# Substitutions in a minibinder against MraZ

The target was MraZ, a bacterial transcriptional regulator. Its binding site combined a largely hydrophobic helical surface with neighboring strands and loops.

Target sequence: MFLGEFAHTIDEKGRLTVPAKFRADLAAGLVVTRSIDRCLAIYPMEEWEKLAEQVSGLPMTNRSARAFRRLVFANASDAIPDKQGRVLIPPSLREYARLDGDVVVTGLNTYVEVWNPDAWGEERERVEGDGGDIEEWAALGI

Starting minibinder, 63 residues: SSERKNLQRMFLPFFRLGLSDAVEAAEEEDIDDAIAETIEIFSEVYNELFGGGGEEAVLAAAQ

Co-folded model of the target and the binder:
Amino acid sequence: MFLGEFAHTIDEKGRLTVPAKFRADLAAGLVVTRSIDRCLAIYPMEEWEKLAEQVSGLPMTNRSARAFRRLVFANASDAIPDKQGRVLIPPSLREYARLDGDVVVTGLNTYVEVWNPDAWGEERERVEGDGGDIEEWAALGI
Amino acid sequence: SSERKNLQRMFLPFFRLGLSDAVEAAEEEDIDDAIAETIEIFSEVYNELFGGGGEEAVLAAAQ
């Protein structure tokens, strides 16, 4: 279970420090991949293996299945955090999400996201910004 | 089952990434064809994995 938002860094070698609160659930291994909002997703290895088993069971004679396998696996990077809770983020993934130096790490219950801080600020502003309809949010119980 | 539904939810971001990649790679005149081809590919994959409903699932993910 991954909850909360944490300010962390990627060091000059491209290693992300996993928040201490998340380390126990990621200690056995993790997978880093692209996410749809130009951020990265981090899955516990156990959760990733459920997806990987299904995709790997697709028939290799099916061209669509091979295309999907490339999408899922070619951009994924597995790692085990070191004794200091750090994981190497490959350059291509750092470039995709614009991660250099300061980052935001946020928990989404079953997985974790890693954001460029400015992009994260924009995402929060979009949801919580002054342009929001406060009366509509109050009616929904938010 | 809840495990099957959870797996379906794990696949949806990859469908959207695939659509985004196809649009970014396509020339402007080819964008509609690239989207249609991508929807067909992912619908076939979804149907293979889950036994049906791929067209609806992929179109919903494109929203």
């Amino acid at each position: 279970m991954f909850l909360g938002e944490f300010a962390h860094t990627i060091d000059e070698k491209g290693r992300l420090t996993v928040p201490a609160k998340f380390r126990a659930d990621l200690a056995a291994g993790l997978v880093v991949t692209r996410s749809i909002d130009r951020c990265l997703a981090i899955y516990p290895m156990e959760e990733w293996e459920k997806l990987a088993e299904q995709v790997s069971g697709l028939p290799m004679t099916n061209r669509s299945a091979r295309a999907f396998r490339r999408l899922v696996f070619a951009n994924a990077s597995d790692a085990i955090p070191d004794k200091q809770g750090r994981v190497l983020i490959p350059p291509s993934l750092r470039e995709y999400a614009r991660l250099d130096g300061d980052v935001v790490v946020t928990g989404l219950n079953t997985y974790v996201e890693v954001w460029n801080p400015d992009a994260w600020g924009e995402e929060r502003e979009r949801v919580e910004g002054d342009g929001g309809d406060i009366e509509e949010w109050a009616a929904l119980g938010i | 089952s809840s495990e099957r539904k959870n797996l379906q939810r794990m696949f949806l971001p990859f469908f959207r990434l695939g659509l985004s990649d196809a649009v970014e790679a396509a020339e402007e005149e080819d964008i509609d064809d690239a989207i249609a081809e991508t929807i067909e590919i992912f619908s076939e994959v979804y149907n293979e994995l889950f036994g049906g409903g791929g067209e609806e699932a992929v179109l919903a993910a494109a929203q």

All structures and effects on binding described here were computed, and none was measured in an experiment.

MraZ W48, L51, F68, L71 and V72 formed the nonpolar center of the site. In the starting model, binder helix 1 laid M10, F11 and F14 on this surface, while its D21 and E24 formed salt bridges with MraZ R34 and R38. Binder helix 2 covered MraZ F68 and L71 and extended over the target's S64 and its L58–P59 loop.

## The two contact helices and the hydrophobic center

The first design combined I41M and L59E in the binder, and it outperformed the starting sequence in silico. On helix 2, I41 had rested against MraZ S64, and the longer, unbranched methionine reached MraZ A67 as well. Position 59, on helix 3, had no persistent target contact as either residue. The added reach may have helped, but the two substitutions were not tested separately. Both were kept in what became the current lead.

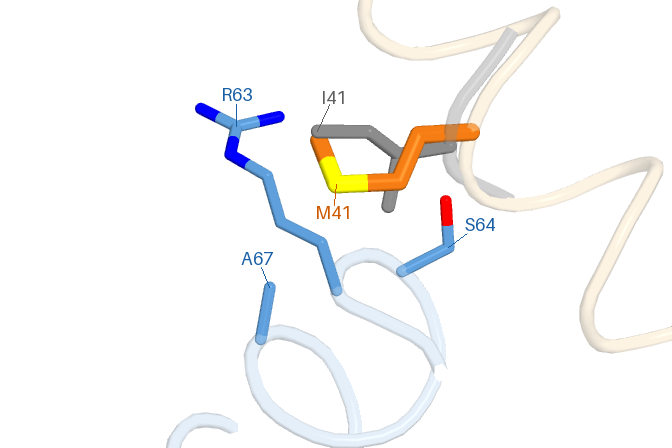
I41M beside MraZ R63, S64 and A67, with the old side chain in gray, the new one in orange and target residues in blue. Only one of the repeated predictions is pictured each time, with dashes for its possible hydrogen bonds; the discussion ignores those that don't recur across predictions.

With L7E and F14K together, predicted affinity decreased sharply. Binder L7 had lain along MraZ K50 and Q54, and F14 had nestled among MraZ W48, L51, F68 and V72. The altered binder could not be placed reliably, so its contacts were unknown. Burying a lysine charge in that nonpolar pocket would probably be costly, although L7E may have contributed too. Neither was kept.

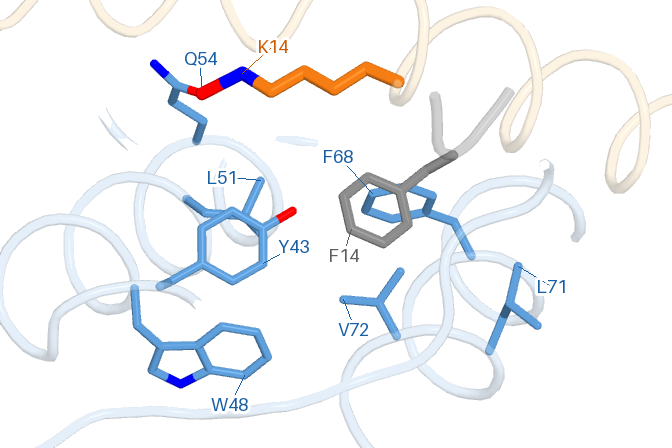
F14K among MraZ W48, L51, F68, L71 and V72.

M10Y was predicted to destabilize the complex greatly and was dropped. The methionine had touched MraZ Y43, E47 and L51, whereas tyrosine retained only Y43. Binder L7 also lost MraZ K50, and binder F11 lost MraZ L51 and Q54. This suggested that a rigid ring could not follow the flexible methionine's path and unsettled the adjoining part of helix 1.

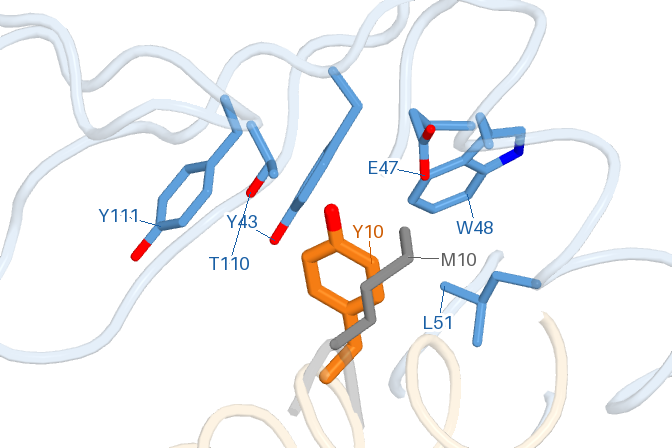
M10Y with MraZ Y43, E47, W48 and L51.

M41Q left predicted affinity about the same, and the current lead retained methionine. Glutamine only grazed MraZ S64, where methionine had met both S64 and A67. Those contacts therefore seemed to matter little, a reason for caution in crediting them with the earlier gain.

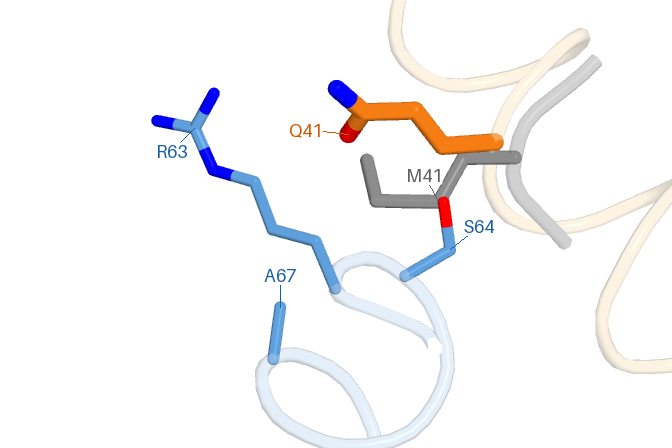
M41Q near MraZ R63, S64 and A67.

The G18A design underperformed in silico and was set aside. Glycine and alanine both made only marginal contact with MraZ L71. Elsewhere, binder F14 gained MraZ L71, while binder M10 lost MraZ E47 and binder F11 lost MraZ L51 and Q54. The methyl group may have shifted helix 1, but its own contacts did not explain the result.

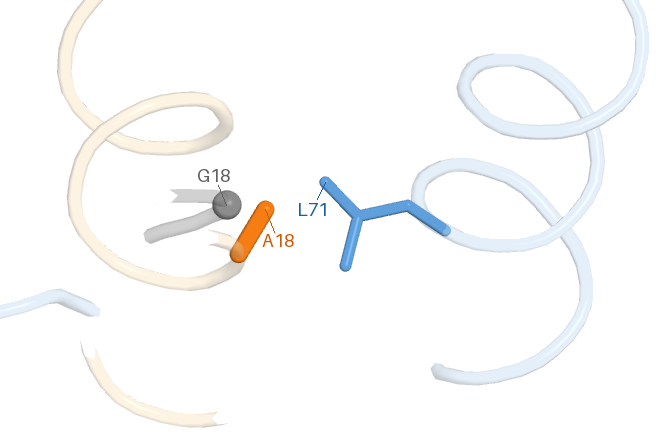
G18A opposite MraZ L71.

E48A made no appreciable difference to predicted affinity and was not adopted. The glutamate had leaned on MraZ L58 and P59, while alanine just brushed L58. A charged side chain may have gained little from this nonpolar loop, leaving little to lose on shortening it.

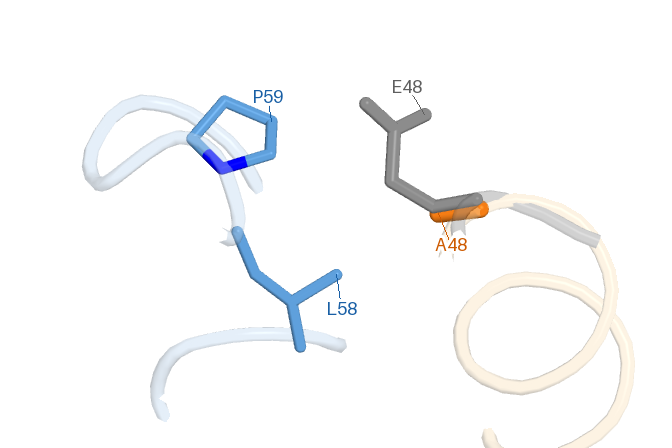
E48A beside MraZ L58 and P59.

## Helix 1 along the target's strands

Predicted affinity was far lower with L17Q, so leucine stayed. Binder L17 had bridged MraZ R34 and I36 on the strands and MraZ L71 on the helical surface. No dependable bound arrangement emerged for the glutamine design. Because the two side chains are similar in size, the likely problem was a polar amide in a place suited to hydrocarbon.

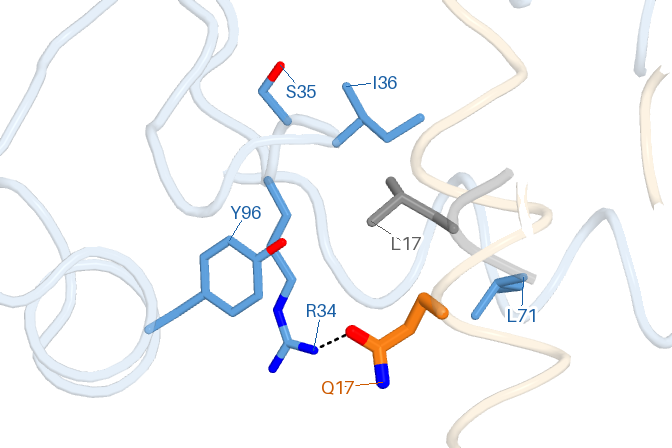
L17Q with MraZ R34, S35, I36 and L71.

P13N increased predicted affinity and was carried into the current lead. Proline had only skimmed MraZ I36, whereas asparagine formed a hydrogen bond to MraZ Y111. Contacts shifted along helix 1: binder E3 gained MraZ K50, and binder L7 exchanged MraZ Q54 for L51, while binder M10 and F11 lost MraZ E47 and L51, respectively. The gain could have come from the hydrogen bond, from removing a proline that strained the helix, or from both.

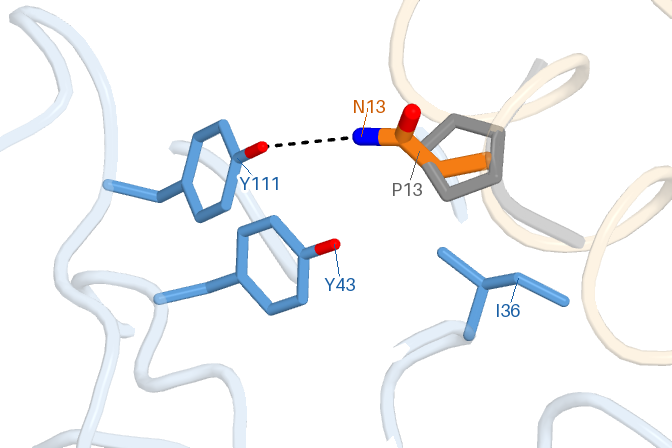
P13N near MraZ I36, Y43 and Y111.

## Around MraZ F68 and L71

V45Y underperformed the current lead by a wide margin in silico and was discarded. Valine had sat against MraZ S64 and F68; tyrosine kept F68 but met MraZ L58 and A65 in place of S64. Binder E44 lost its hydrogen bond to MraZ S64, although binder M41 gained contact with MraZ A67 and binder E48 gained a hydrogen bond to MraZ N62. The large ring probably displaced helix 2 in a way that the new contacts could not offset.

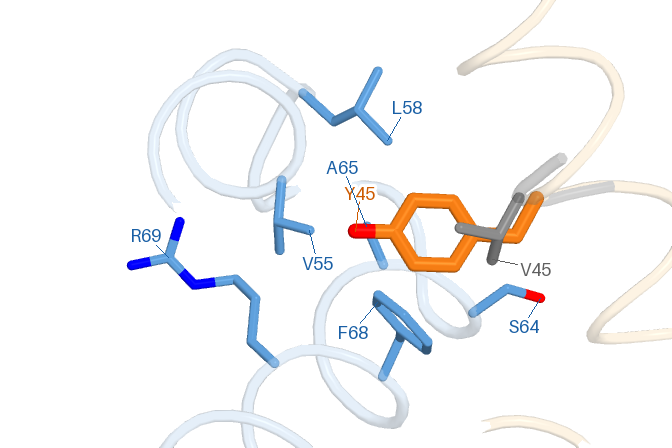
V45Y among MraZ L58, S64, A65 and F68.

With F42Y, predicted affinity was essentially unchanged, and phenylalanine was retained. Both rings lay against MraZ F68 and L71. The hydroxyl was apparently accommodated without adding a useful interaction.

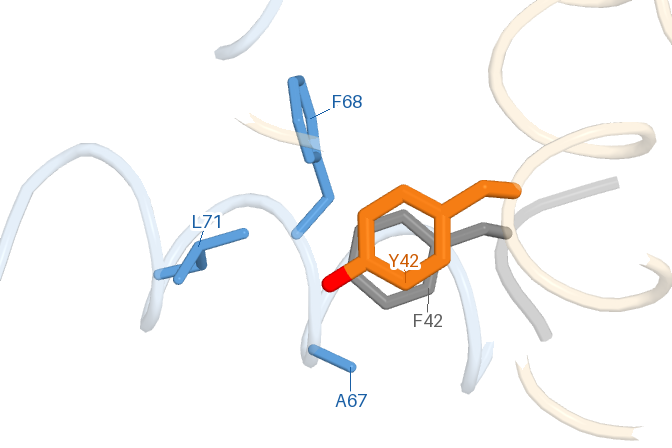
F42Y against MraZ A67, F68 and L71.

G18A, now made in the lead containing N13, performed about as well as that lead in silico and was not kept. Either residue again scarcely reached MraZ L71, while binder F14 lost MraZ T33 and binder L17 lost MraZ L71. The earlier penalty for alanine may thus have depended on the surrounding sequence, though neither background showed a benefit.

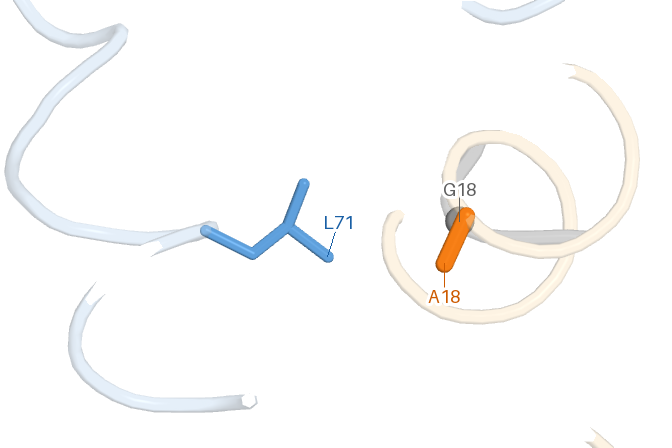
G18A next to MraZ L71.

Pairing F14L with E44N lowered predicted affinity, and both were dropped. In the current lead, F14 contacted MraZ T33, W48, L51, F68, L71 and V72, of which leucine reached only W48 and V72. Asparagine at 44 preserved the hydrogen bond to MraZ S64. Binder N6 lost its hydrogen bond to MraZ E47, and binder L17 lost MraZ L71; gains elsewhere, including a salt bridge from binder E3 to MraZ K50, did not compensate. An underfilled pocket was a plausible cause, but a cost from E44N could not be excluded.

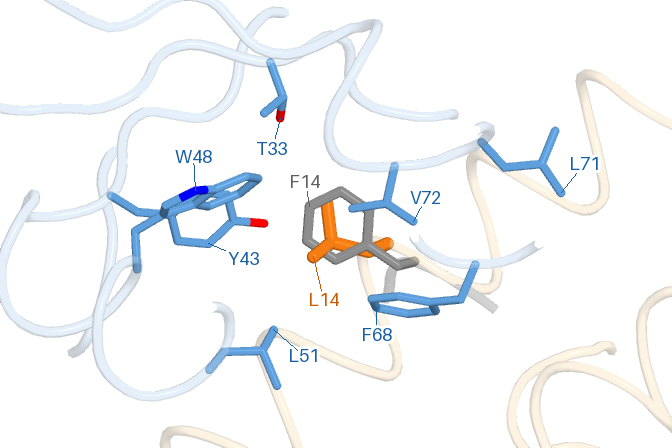
F14L among MraZ T33, W48, L51, F68, L71 and V72.

F14V alone caused a large decrease in predicted affinity and was rejected. Valine held on to MraZ F68, L71 and V72 but missed T33, W48 and L51. Again binder E3 gained a salt bridge to MraZ K50 and binder L17 lost MraZ L71. Hydrophobicity alone appeared insufficient: the pocket seemed to need the volume of the ring, and valine is also less suited to a helix.

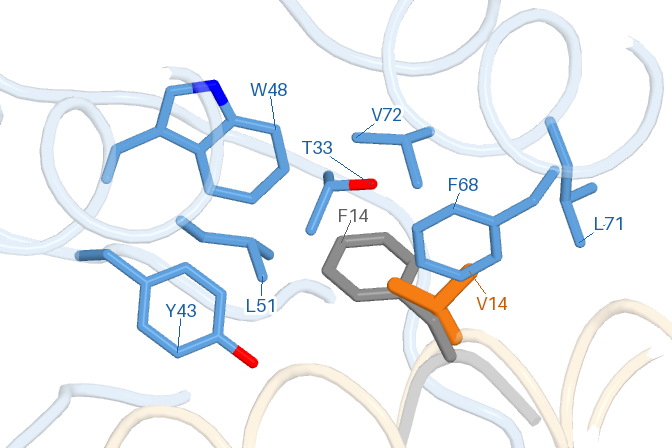
F14V with MraZ T33, W48, L51, F68, L71 and V72.

V45E was predicted to destabilize the complex strongly, so valine remained. Glutamate kept contact with MraZ F68 and traded S64 for A65, while binder E48 gained a hydrogen bond to MraZ N62. Removing water from a carboxylate beside an aromatic ring was probably costly. Together with V45Y, this pointed to a need for a compact, nonpolar side chain.

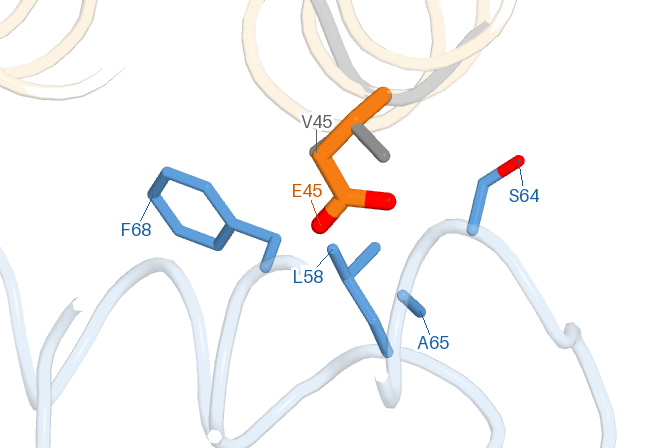
V45E near MraZ L58, S64, A65 and F68.

## The rim of the interface

The design with R16Y and E24W underperformed in silico and was not pursued. Tyrosine settled against MraZ I36, which arginine had only grazed, but tryptophan gave up E24's salt bridge to MraZ R38 and found no lasting partner. Binder N13 gained hydrogen bonds to the backbone of MraZ R34 and I36, and binder L17 exchanged MraZ L71 for I36. Losing the charge pair may have outweighed these gains, although neither substitution was isolated.

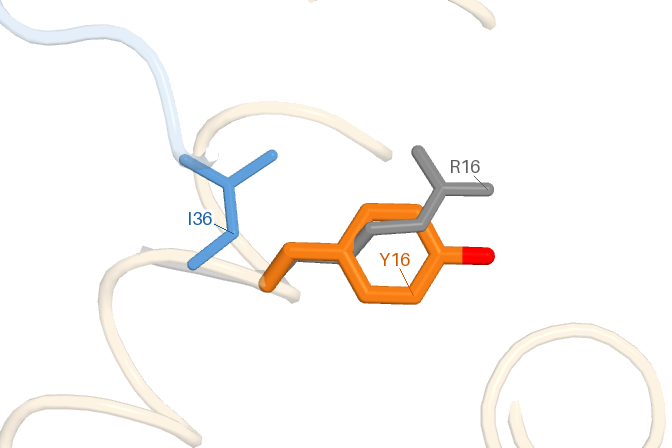
R16Y beside MraZ I36.

Predicted affinity decreased with N13Y, and asparagine stayed. Tyrosine replaced the hydrogen bond to MraZ Y111 with one to MraZ S35 and rested on S35 and I36, while binder E3 gained a salt bridge to MraZ K50. Since neither residue was proline, the comparison suggested that the side chain itself mattered here, with the small amide fitting better than the ring.

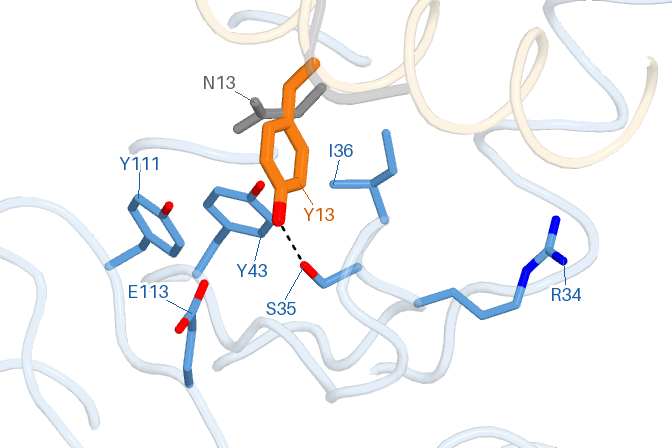
N13Y with MraZ S35, I36, Y43 and Y111.

N6S and M41F together gave a much lower predicted affinity, and neither was retained. Binder N6 had formed hydrogen bonds with MraZ E47 and T110, but the shorter serine reached only E47. At 41, phenylalanine touched MraZ S64, as methionine did in the current lead. Either the lost link to T110 or the stiffer, bulkier ring could have contributed, and the contacts did not clearly account for so large a drop.

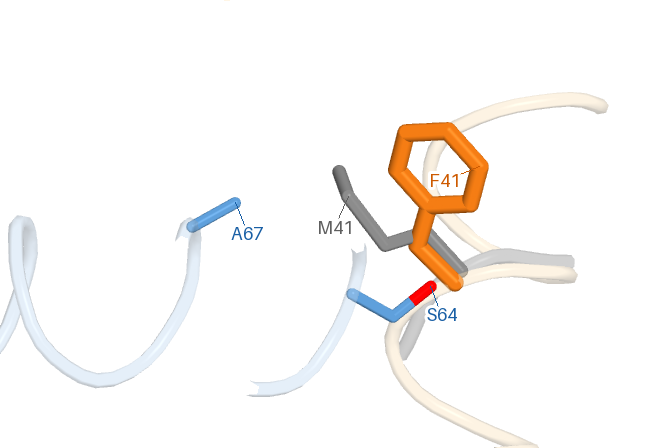
M41F near MraZ S64 and A67.

R9Q with V58I left predicted affinity roughly level, and the current lead stood. Glutamine lost arginine's glancing contact with MraZ T110, and binder position 58, on helix 3, had no regular target partner before or after. New contacts from binder M10 to MraZ E47 and from binder L17 to MraZ S35 brought no evident benefit.

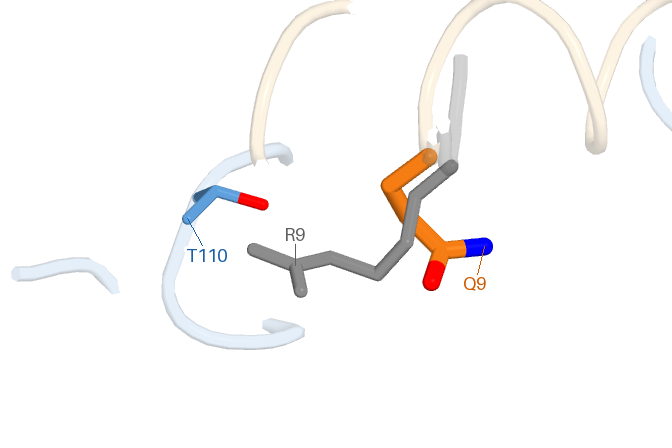
R9Q near MraZ T110.

E48L was predicted to stabilize the complex and joined the current lead. Glutamate had been contacting only MraZ L58, whereas leucine covered both L58 and P59, and binder M41 regained MraZ A67. A sizable hydrophobic side chain probably matched this nonpolar loop better. That reading also fitted the neutral E48A result, since alanine removed the charge but offered little surface in return.

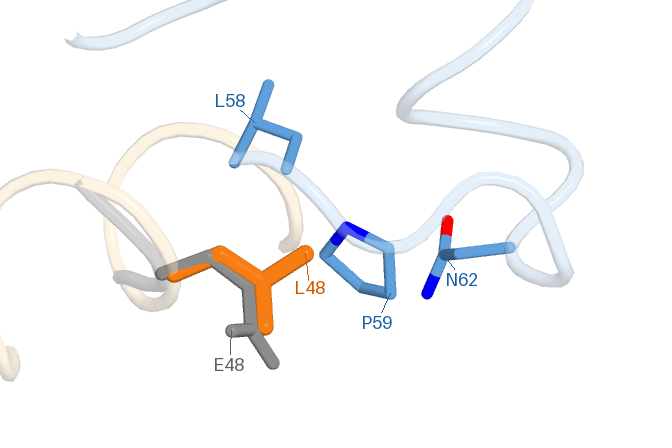
E48L beside MraZ L58, P59 and N62.

## The whole interface

The best design overall carried P13N, I41M, E48L and L59E, and its predicted affinity was far higher than that of the starting minibinder.

Final sequence: SSERKNLQRMFLNFFRLGLSDAVEAAEEEDIDDAIAETIEMFSEVYNLLFGGGGEEAVEAAAQ

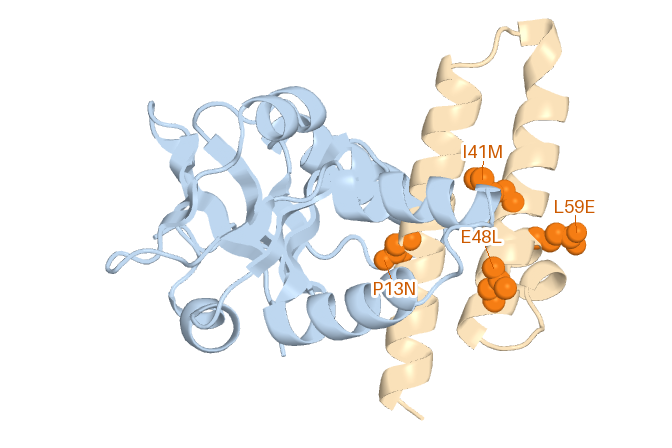
The final complex, with MraZ in pale blue, the binder in pale orange and the side chains that differ from the start as orange spheres.

The final interface was modelled with confidence. Helix 1 ran from MraZ K50 and E47 across the hydrophobic center to the arginines of the strands. Helix 2 covered MraZ F68 and the adjoining loop, with binder E44 hydrogen-bonded to MraZ N62 and S64. The bond from binder N13 to MraZ Y111 was not among this model's contacts, which left its role less certain.

The predictions favored a closely fitted hydrophobic core on the binder: a large aromatic ring at 14, flexible methionine at 10, leucine at 17 and compact valine at 45. Position 42 accepted either phenylalanine or tyrosine. Around that core, they favored asparagine over proline or tyrosine at 13, and leucine at 48 against the target's L58–P59 loop. Methionine and glutamine served about equally at 41. Retaining binder N6 for MraZ E47 and T110, and binder E24 for MraZ R38, also looked preferable, though that evidence came only from paired substitutions.

The predictions disfavored polar or charged groups in the core, smaller side chains at 14, and bulky rings at 10 or 45. New contacts often appeared in designs with lower predicted affinity, so matching each side chain's size and polarity to its part of MraZ was a better guide than added contact alone.